Shaping a Minibinder to a DUF4376 Protein from Brevundimonas

A binding site built mainly from helices, with greasy side chains interspersed among polar ones, sets a designer two tasks at once: covering the nonpolar surface and finding partners for the polar groups that lose their water. The target here, a DUF4376 domain-containing protein from Brevundimonas, presents such a site to a 67-residue minibinder. All structures come from computer models, and every effect on binding is a prediction drawn from those models, not a measurement.

Target sequence: MTWHLNNAPAPRDPSSGWLIIDDVQYPPDWPHDDLLALGLEWVEPEPPARTAEEICRQIDAERDRRTALDFAYDFGATPAVDDSGAQIAAGERLLQMRPEDQRNWQALQGAALTAIVSGAPDTTLPMRAEDNWNIQTTAAQVLQVLAAMTAHASALLFHGGALKSQVRAAEDPASVDWMAGWPGDV

Starting binder: SEYEEKIEELISKIAAKLAEREEFSDNADFDNPEYWEDNEEEIQAANEELIELLDEYIEAQEALKAS

Structure prediction before any mutation:
């Protein structure tokens, strides 16, 4: 909030901070209407522009949102079984990626690696799809699916990082089109 | 046999690559531009190498079963 004169910030004495109008100094509590009559204009500041850090937090949120979207994988002819015991070819399925699901996938990676190290790569380690079909993946197939999943999550992380670097380097952080170019977009 | 030796080598490489990725994830500072610029290529290479190792492993297992 400040007084303007002739479309510029009104001059002030550097030692006192008092307004200077035609070589006369006015204390800061001078009546508001009297300052208006002297030709001053009270200018409310523009709302603060979004900072680079505020935009970077939005980029992180968008990355996290995209990381949590269901991950599509083509399991092909691998059998999938439902709770009733029906069996179909799994085909393309969606795997949930909520934070709880991501922890469960990490635990499954450990089990799959253990099976491979133990010489049992054909051990069945089911992966439950979003639609509740249990895909009868082997330990080796589990590691393949999880490697693809991790590569996608890494691509999202690095895209977000590149966008944050652009935002922090920009003269106008708000000018960066940070919604564009995310992995998985058409 | 020849396939069995290759499979054991691949298992060791797969386990080592998974451990490398886990260590990197534990130490990640993606908010630091210098960190991710220094490490992005290495992480991407590790991801690609893991996928290649798993493909080779499955091929070797299939070759062993066929032999």
């Amino acid at each position: 909030m400040t007084w303007h004169l002739n479309n510029a910030p009104a001059p002030r004495d550097p030692s006192s901070g008092w307004l200077i109008i035609d070589d006369v100094q006015y204390p800061p509590d001078w009546p508001h209407d009297d300052l208006l009559a002297l030709g001053l204009e009270w200018v409310e500041p523009e709302p603060p522009a979004r900072t680079a850090e505020e935009i970077c937090r939005q980029i992180d949120a968008e990355r996290d949102r995209r990381t949590a979207l269901d991950f599509a994988y083509d399991f092909g002819a691998t059998p999938a079984v439902d709770d009733s015991g029906a069996q179909i070819a799994a085909g393309e399925r969606l795997l949930q990626m909520r934070p709880e699901d991501q922890r469960n996938w990490q635990a499954l990676q450990g089990a799959a690696l253990t099976a491979i190290v133990s010489g049992a790569p054909d051990t069945t380690l089911p992966m439950r799809a979003e639609d509740n079909w249990n895909i009868q993946t082997t330990a080796a197939q589990v590691l393949q699916v999880l490697a693809a999943m991790t590569a996608h999550a890494s691509a999202l992380l690095f895209h977000g990082g590149a966008l944050k670097s652009q935002v922090r380097a920009a003269e106008d952080p708000a000018s960066v089109d940070w919604m564009a170019g995310w992995p998985g977009d058409v | 046999s020849e396939y069995e030796e290759k499979i054991e080598e691949l298992i060791s490489k797969i386990a080592a690559k998974l451990a490398e990725r886990e260590e990197f994830s534990d130490n990640a500072d993606f908010d630091n531009p210098e960190y991710w610029e220094d490490n992005e290529e290495e992480i991407q290479a590790a991801n690609e190498e893991l996928i290649e190792l798993l493909d080779e492993y499955i091929e070797a297992q299939e070759a062993l079963k066929a032999s």

The binder has two helices joined by a loop. Its first helix meets the target's Leu113, Ile116 and Val117, while its second runs from the target's Phe158, past Ala151, Ala147 and Gln144, to the loop residues Pro121 and Asp122. Each trial makes one mutation in the working design, the best binder so far.

The first trial, Asn47→Glu in the binder's second helix, is likely to benefit binding. Asparagine rests against the target's Ala151. Glutamate keeps that contact and adds a hydrogen bond to the target's Ser154, presumably because its longer side chain brings an acceptor within reach of the hydroxyl. The binder's Trp36 also gains contact with the target's Ser165. This variant becomes the working design.

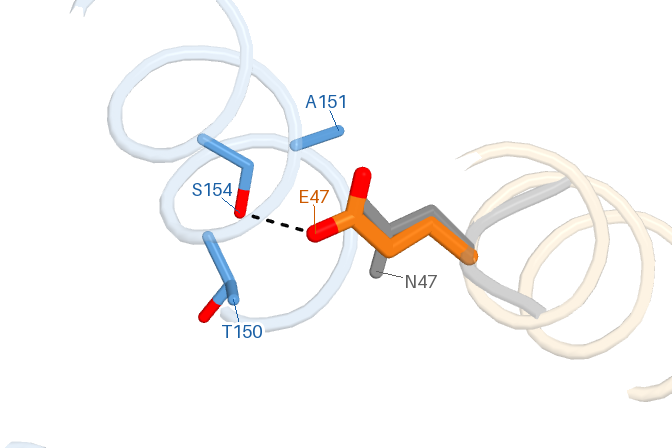
Asn47→Glu beside the target's Thr150, Ala151 and Ser154, with the old side chain gray, the new one orange and target residues blue. Only one of the repeated predictions is pictured each time, with dashes for its possible hydrogen bonds; the description keeps to bonds found in a majority of the models.

With Phe30→Met in the binder's loop, the variant is predicted to roughly match the working design. Phenylalanine lies against the target's Leu157 and Phe158, whereas methionine touches only Leu157. A flexible nonpolar chain seems to serve about as well as the ring, but with no clear gain, Phe30 stays.

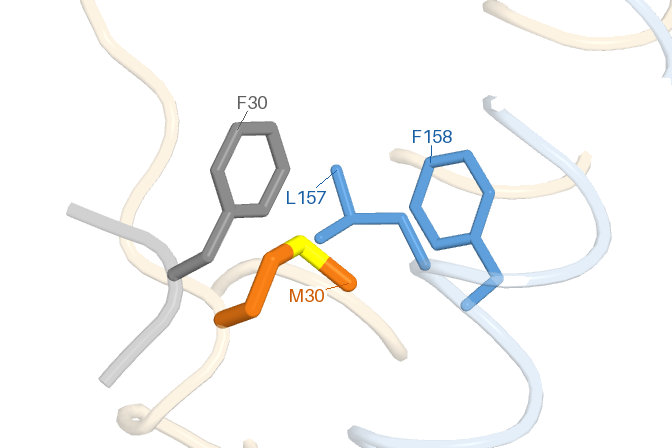
Phe30→Met near the target's Leu157 and Phe158.

For Glu47→Phe, predicted affinity falls sharply. The ring spreads over the target's Thr150, Ala151 and Ser154, but it cannot accept the hydrogen bond that glutamate receives from Ser154. Since both asparagine and glutamate fare better, this spot appears to prefer a polar partner to a bulky hydrophobic one. Glu47 is retained.

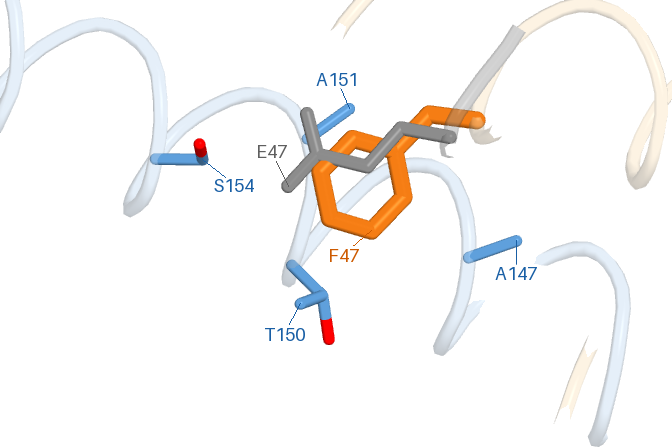
Glu47→Phe with the target's Ala147, Thr150, Ala151 and Ser154.

The forecast for Tyr57→Trp, in the second helix, is that binding is far down. Tyrosine nestles among the target's Ile116, Pro121 and Ala140, where helices and a loop come together. With tryptophan, the model finds no reliable way to seat the binder. The larger indole may not fit this space, and tyrosine is kept.

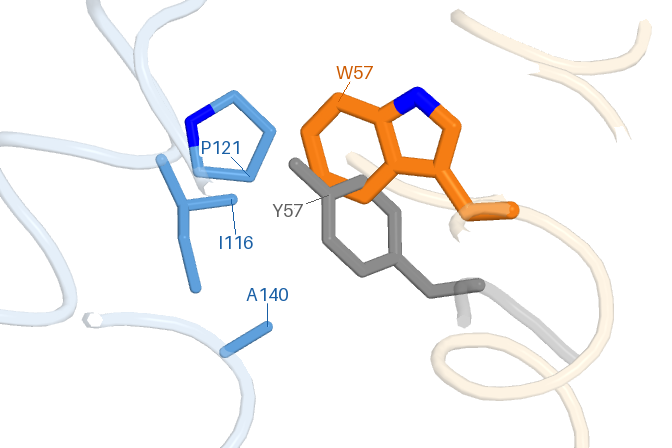
Tyr57→Trp among the target's Ile116, Pro121 and Ala140.

Once Arg21→Ala is introduced into the first helix, the binder is expected to be much weaker. Arginine hydrogen-bonds to the target's Gln109 and leans on Thr150, while the alanine variant has no dependable bound arrangement. A methyl group offers neither the reach nor the polar tip of arginine, which may account for the loss. Arg21 remains.

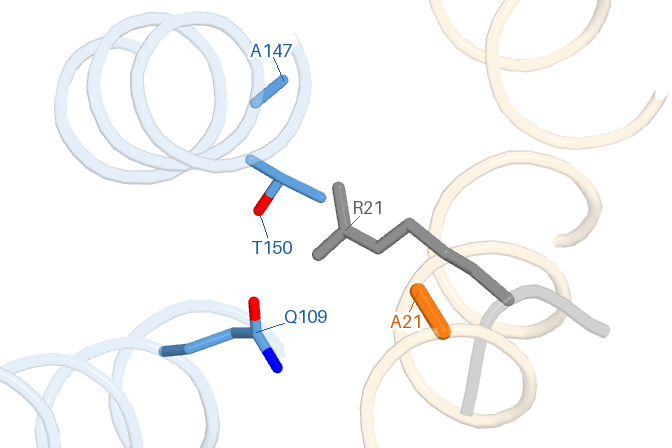
Arg21→Ala near the target's Gln109, Ala147 and Thr150.

Set against the working design, the Ser25→Asp variant is predicted to be superior. Neither residue makes lasting contact with the target from this position in the first helix. Elsewhere, the binder's Trp36 gains the target's Leu157 and leaves Gly161 and Ala162, and the binder's Phe30 loses Phe158. These shifts suggest an indirect effect around the loop, though they do not explain why it is favorable. Asp25 joins Glu47 in the working design.

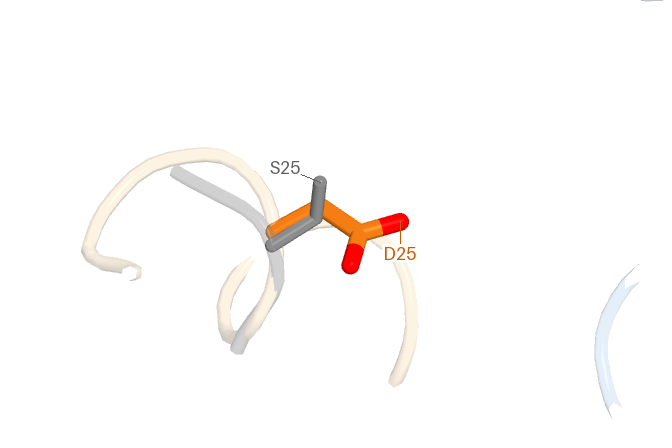
Ser25→Asp, with no target residue near enough to be shown.

Arg21→Tyr is likely to be highly detrimental to binding. In the current working design, arginine lies against the target's Thr150, and replacing it with tyrosine leaves the binder's placement uncertain. Because a small residue and a large aromatic both do badly, bulk alone is apparently not enough. Arginine's flexible length or positive charge may be what matters, and it is retained.

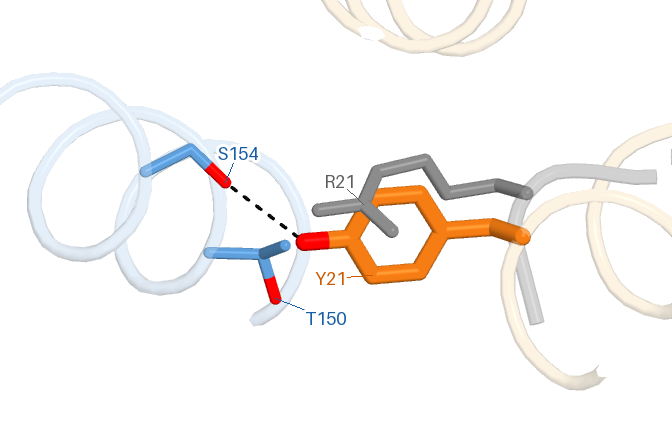
Arg21→Tyr beside the target's Thr150 and Ser154.

If Ser12→Ala is made in the first helix, predicted binding is about equal to that of the working design. Neither side chain engages the target consistently. Alanine generally favors helices more than serine does, but no clear benefit emerges here, so Ser12 stays.

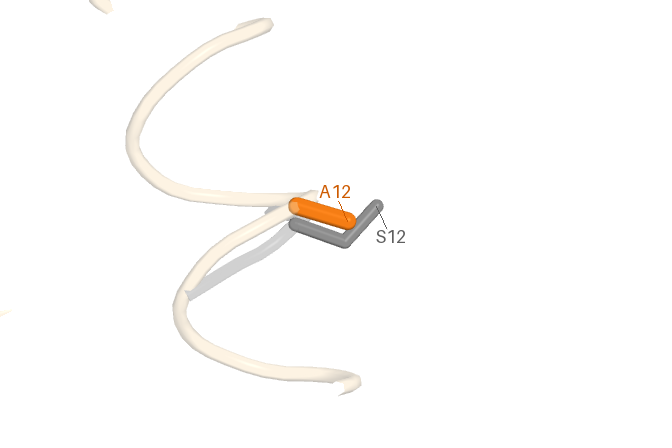
Ser12→Ala, with no target residue within drawing range.

The modelled affinity of the Gln61→His variant drops steeply. Glutamine, late in the second helix, rests on the target's Pro121. Histidine preserves that contact and adds a hydrogen bond to the target's Asp122, while the binder's Arg21 forms one to the target's Ser154. The contacts do not account for the result, a reminder that added hydrogen bonds need not improve a design. Gln61 is kept.

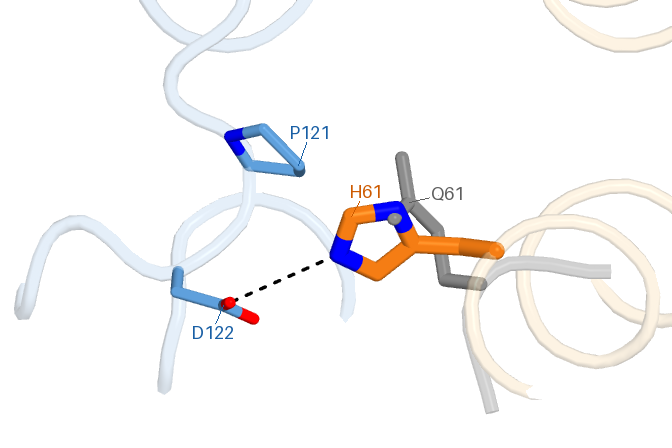
Gln61→His next to the target's Pro121 and Asp122.

For Ile58→Val in the second helix, the prediction is that binding goes up. Isoleucine presses against the target's Ala140 and Gln144, whereas valine, shorter by one carbon, only grazes them. The smaller side chain may relieve crowding and let the helix settle more comfortably, although the contacts alone cannot establish this. Val58 is carried forward with Asp25 and Glu47.

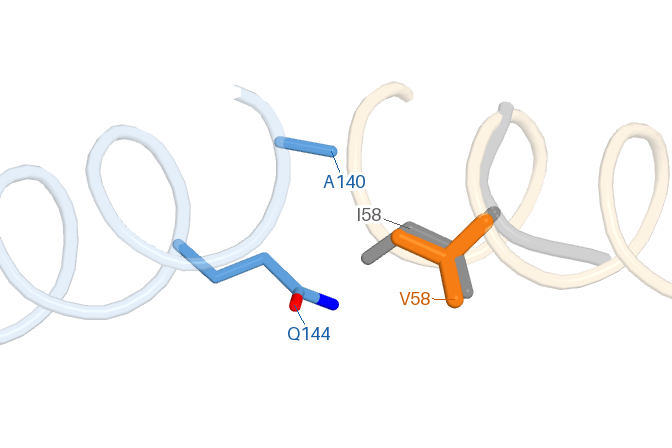
Ile58→Val facing the target's Ala140 and Gln144.

With Ala28→Pro in the loop, the binder becomes a far weaker partner by prediction. Neither residue has a persistent contact with the target, yet the binder's Leu18 loses its contact with the target's Gln109. Proline restricts the backbone and lacks an amide hydrogen, so it may reshape the loop and disturb the first helix. Ala28 remains.

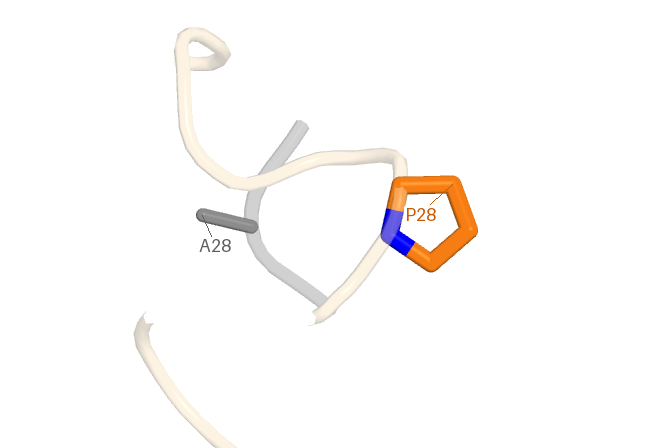
Ala28→Pro, with the old binder overlaid on the new pose and no target residue close enough to appear.

When the Leu64→Glu variant is compared with the working design, its computed binding is inferior. This position, near the end of the second helix, has no stable target contact with either residue, but the variant docks differently. Leucine may support the binder's own packing, or the new negative charge may be unwelcome in the region facing the target's Asp122. Leu64 stays.

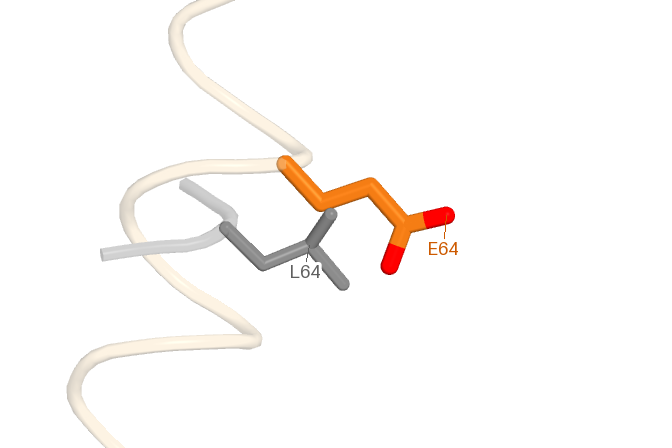
Leu64→Glu, with no target residue near enough to be drawn.

Lys65→Val, at the same end of the helix, is likely to be very harmful to binding. Lysine forms a salt bridge with the target's Asp122, which short, uncharged valine cannot replace. The binder also shifts: its Leu18 and Glu22 part from the target's Gln109, and its Glu37 loses a hydrogen bond to the target's Ser165. The charge pair plausibly helps hold the whole binder in register, and Lys65 is retained.

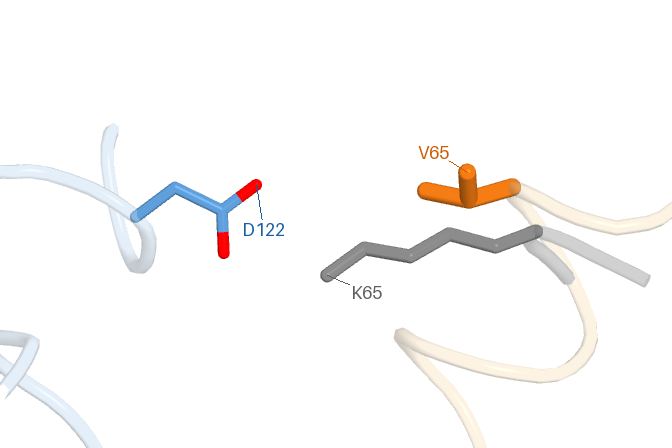
Lys65→Val opposite the target's Asp122.

If Glu41→Ala is made in the second helix, the working design is expected to remain the better binder. Neither residue holds a contact with the target, and the only change at the interface is a new hydrogen bond from the binder's Arg21 to the target's Ser154. That leaves the decline unexplained. Glu41 stays.

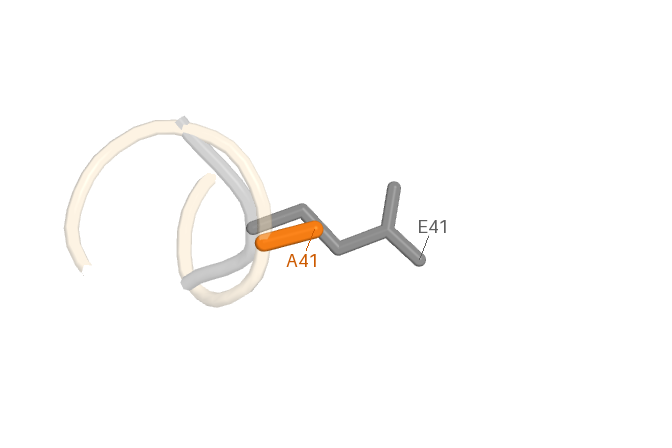
Glu41→Ala, with no target residue close enough to be shown.

With Glu37→Lys, early in the second helix, predicted affinity decreases greatly. Glutamate accepts a hydrogen bond from the target's Ser165, whereas lysine finds no regular partner, and the binder's Leu18 and Glu22 lose their contacts with the target's Gln109. Besides removing an acceptor, the mutation reverses a charge near the target's Arg168, which could add repulsion. Glu37 is kept.

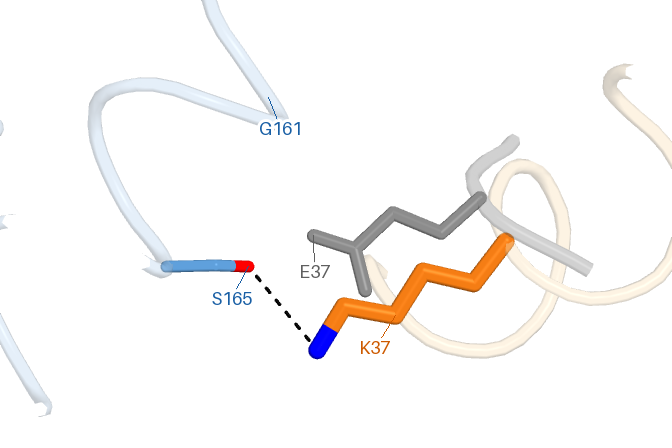
Glu37→Lys near the target's Gly161 and Ser165.

The best design overall carries Asn47→Glu, Ser25→Asp and Ile58→Val. It is predicted to bind far better than the starting binder, and its interface is modelled with confidence.

Final binder: SEYEEKIEELISKIAAKLAEREEFDDNADFDNPEYWEDNEEEIQAAEEELIELLDEYVEAQEALKAS

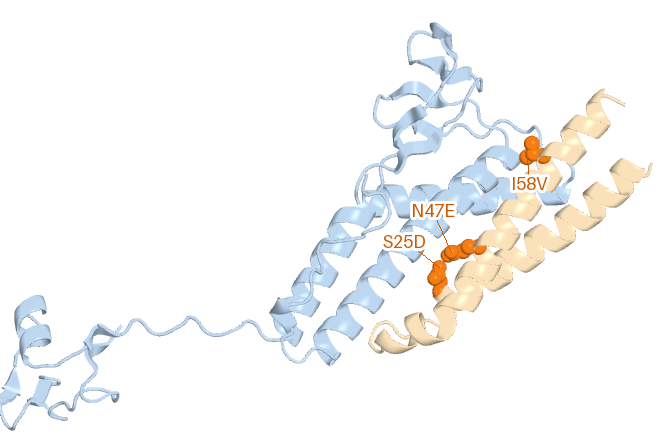
The final complex, with the target pale blue, the binder pale orange and side chains that differ from the start as orange spheres.

For this target, the predictions favor a long nonpolar interface secured by well-placed polar groups. The binder's Ile11 and Leu18 cover the target's Ile116, Val117 and Leu113. Its Trp36, Glu40, Ile43 and Gln44 gather around the target's Phe158, and its Leu50, Ile51 and Leu54 cover Ala147, Leu143 and Gln144. These positions were not varied, so their roles rest on the modelled contacts alone, as do the hydrogen bonds from the binder's Glu22 and Asp55 to the target's Gln109 and Gln144.

Among the binder positions tested, the predictions favor glutamate at 47 and 37 to meet the target's Ser154 and Ser165, lysine at 65 to pair with Asp122, tyrosine at 57 and glutamine at 61 against Pro121, and the smaller valine at 58. They also prefer Arg21, Asp25, Glu41 and Leu64, although none holds a steady target contact in the final model. They disfavor phenylalanine at 47, tryptophan at 57, histidine at 61, proline at 28, reversing the charge at 37 and removing it at 21 or 65. Here a side chain of suitable size and polarity is expected to count for more than one that simply touches more of the target.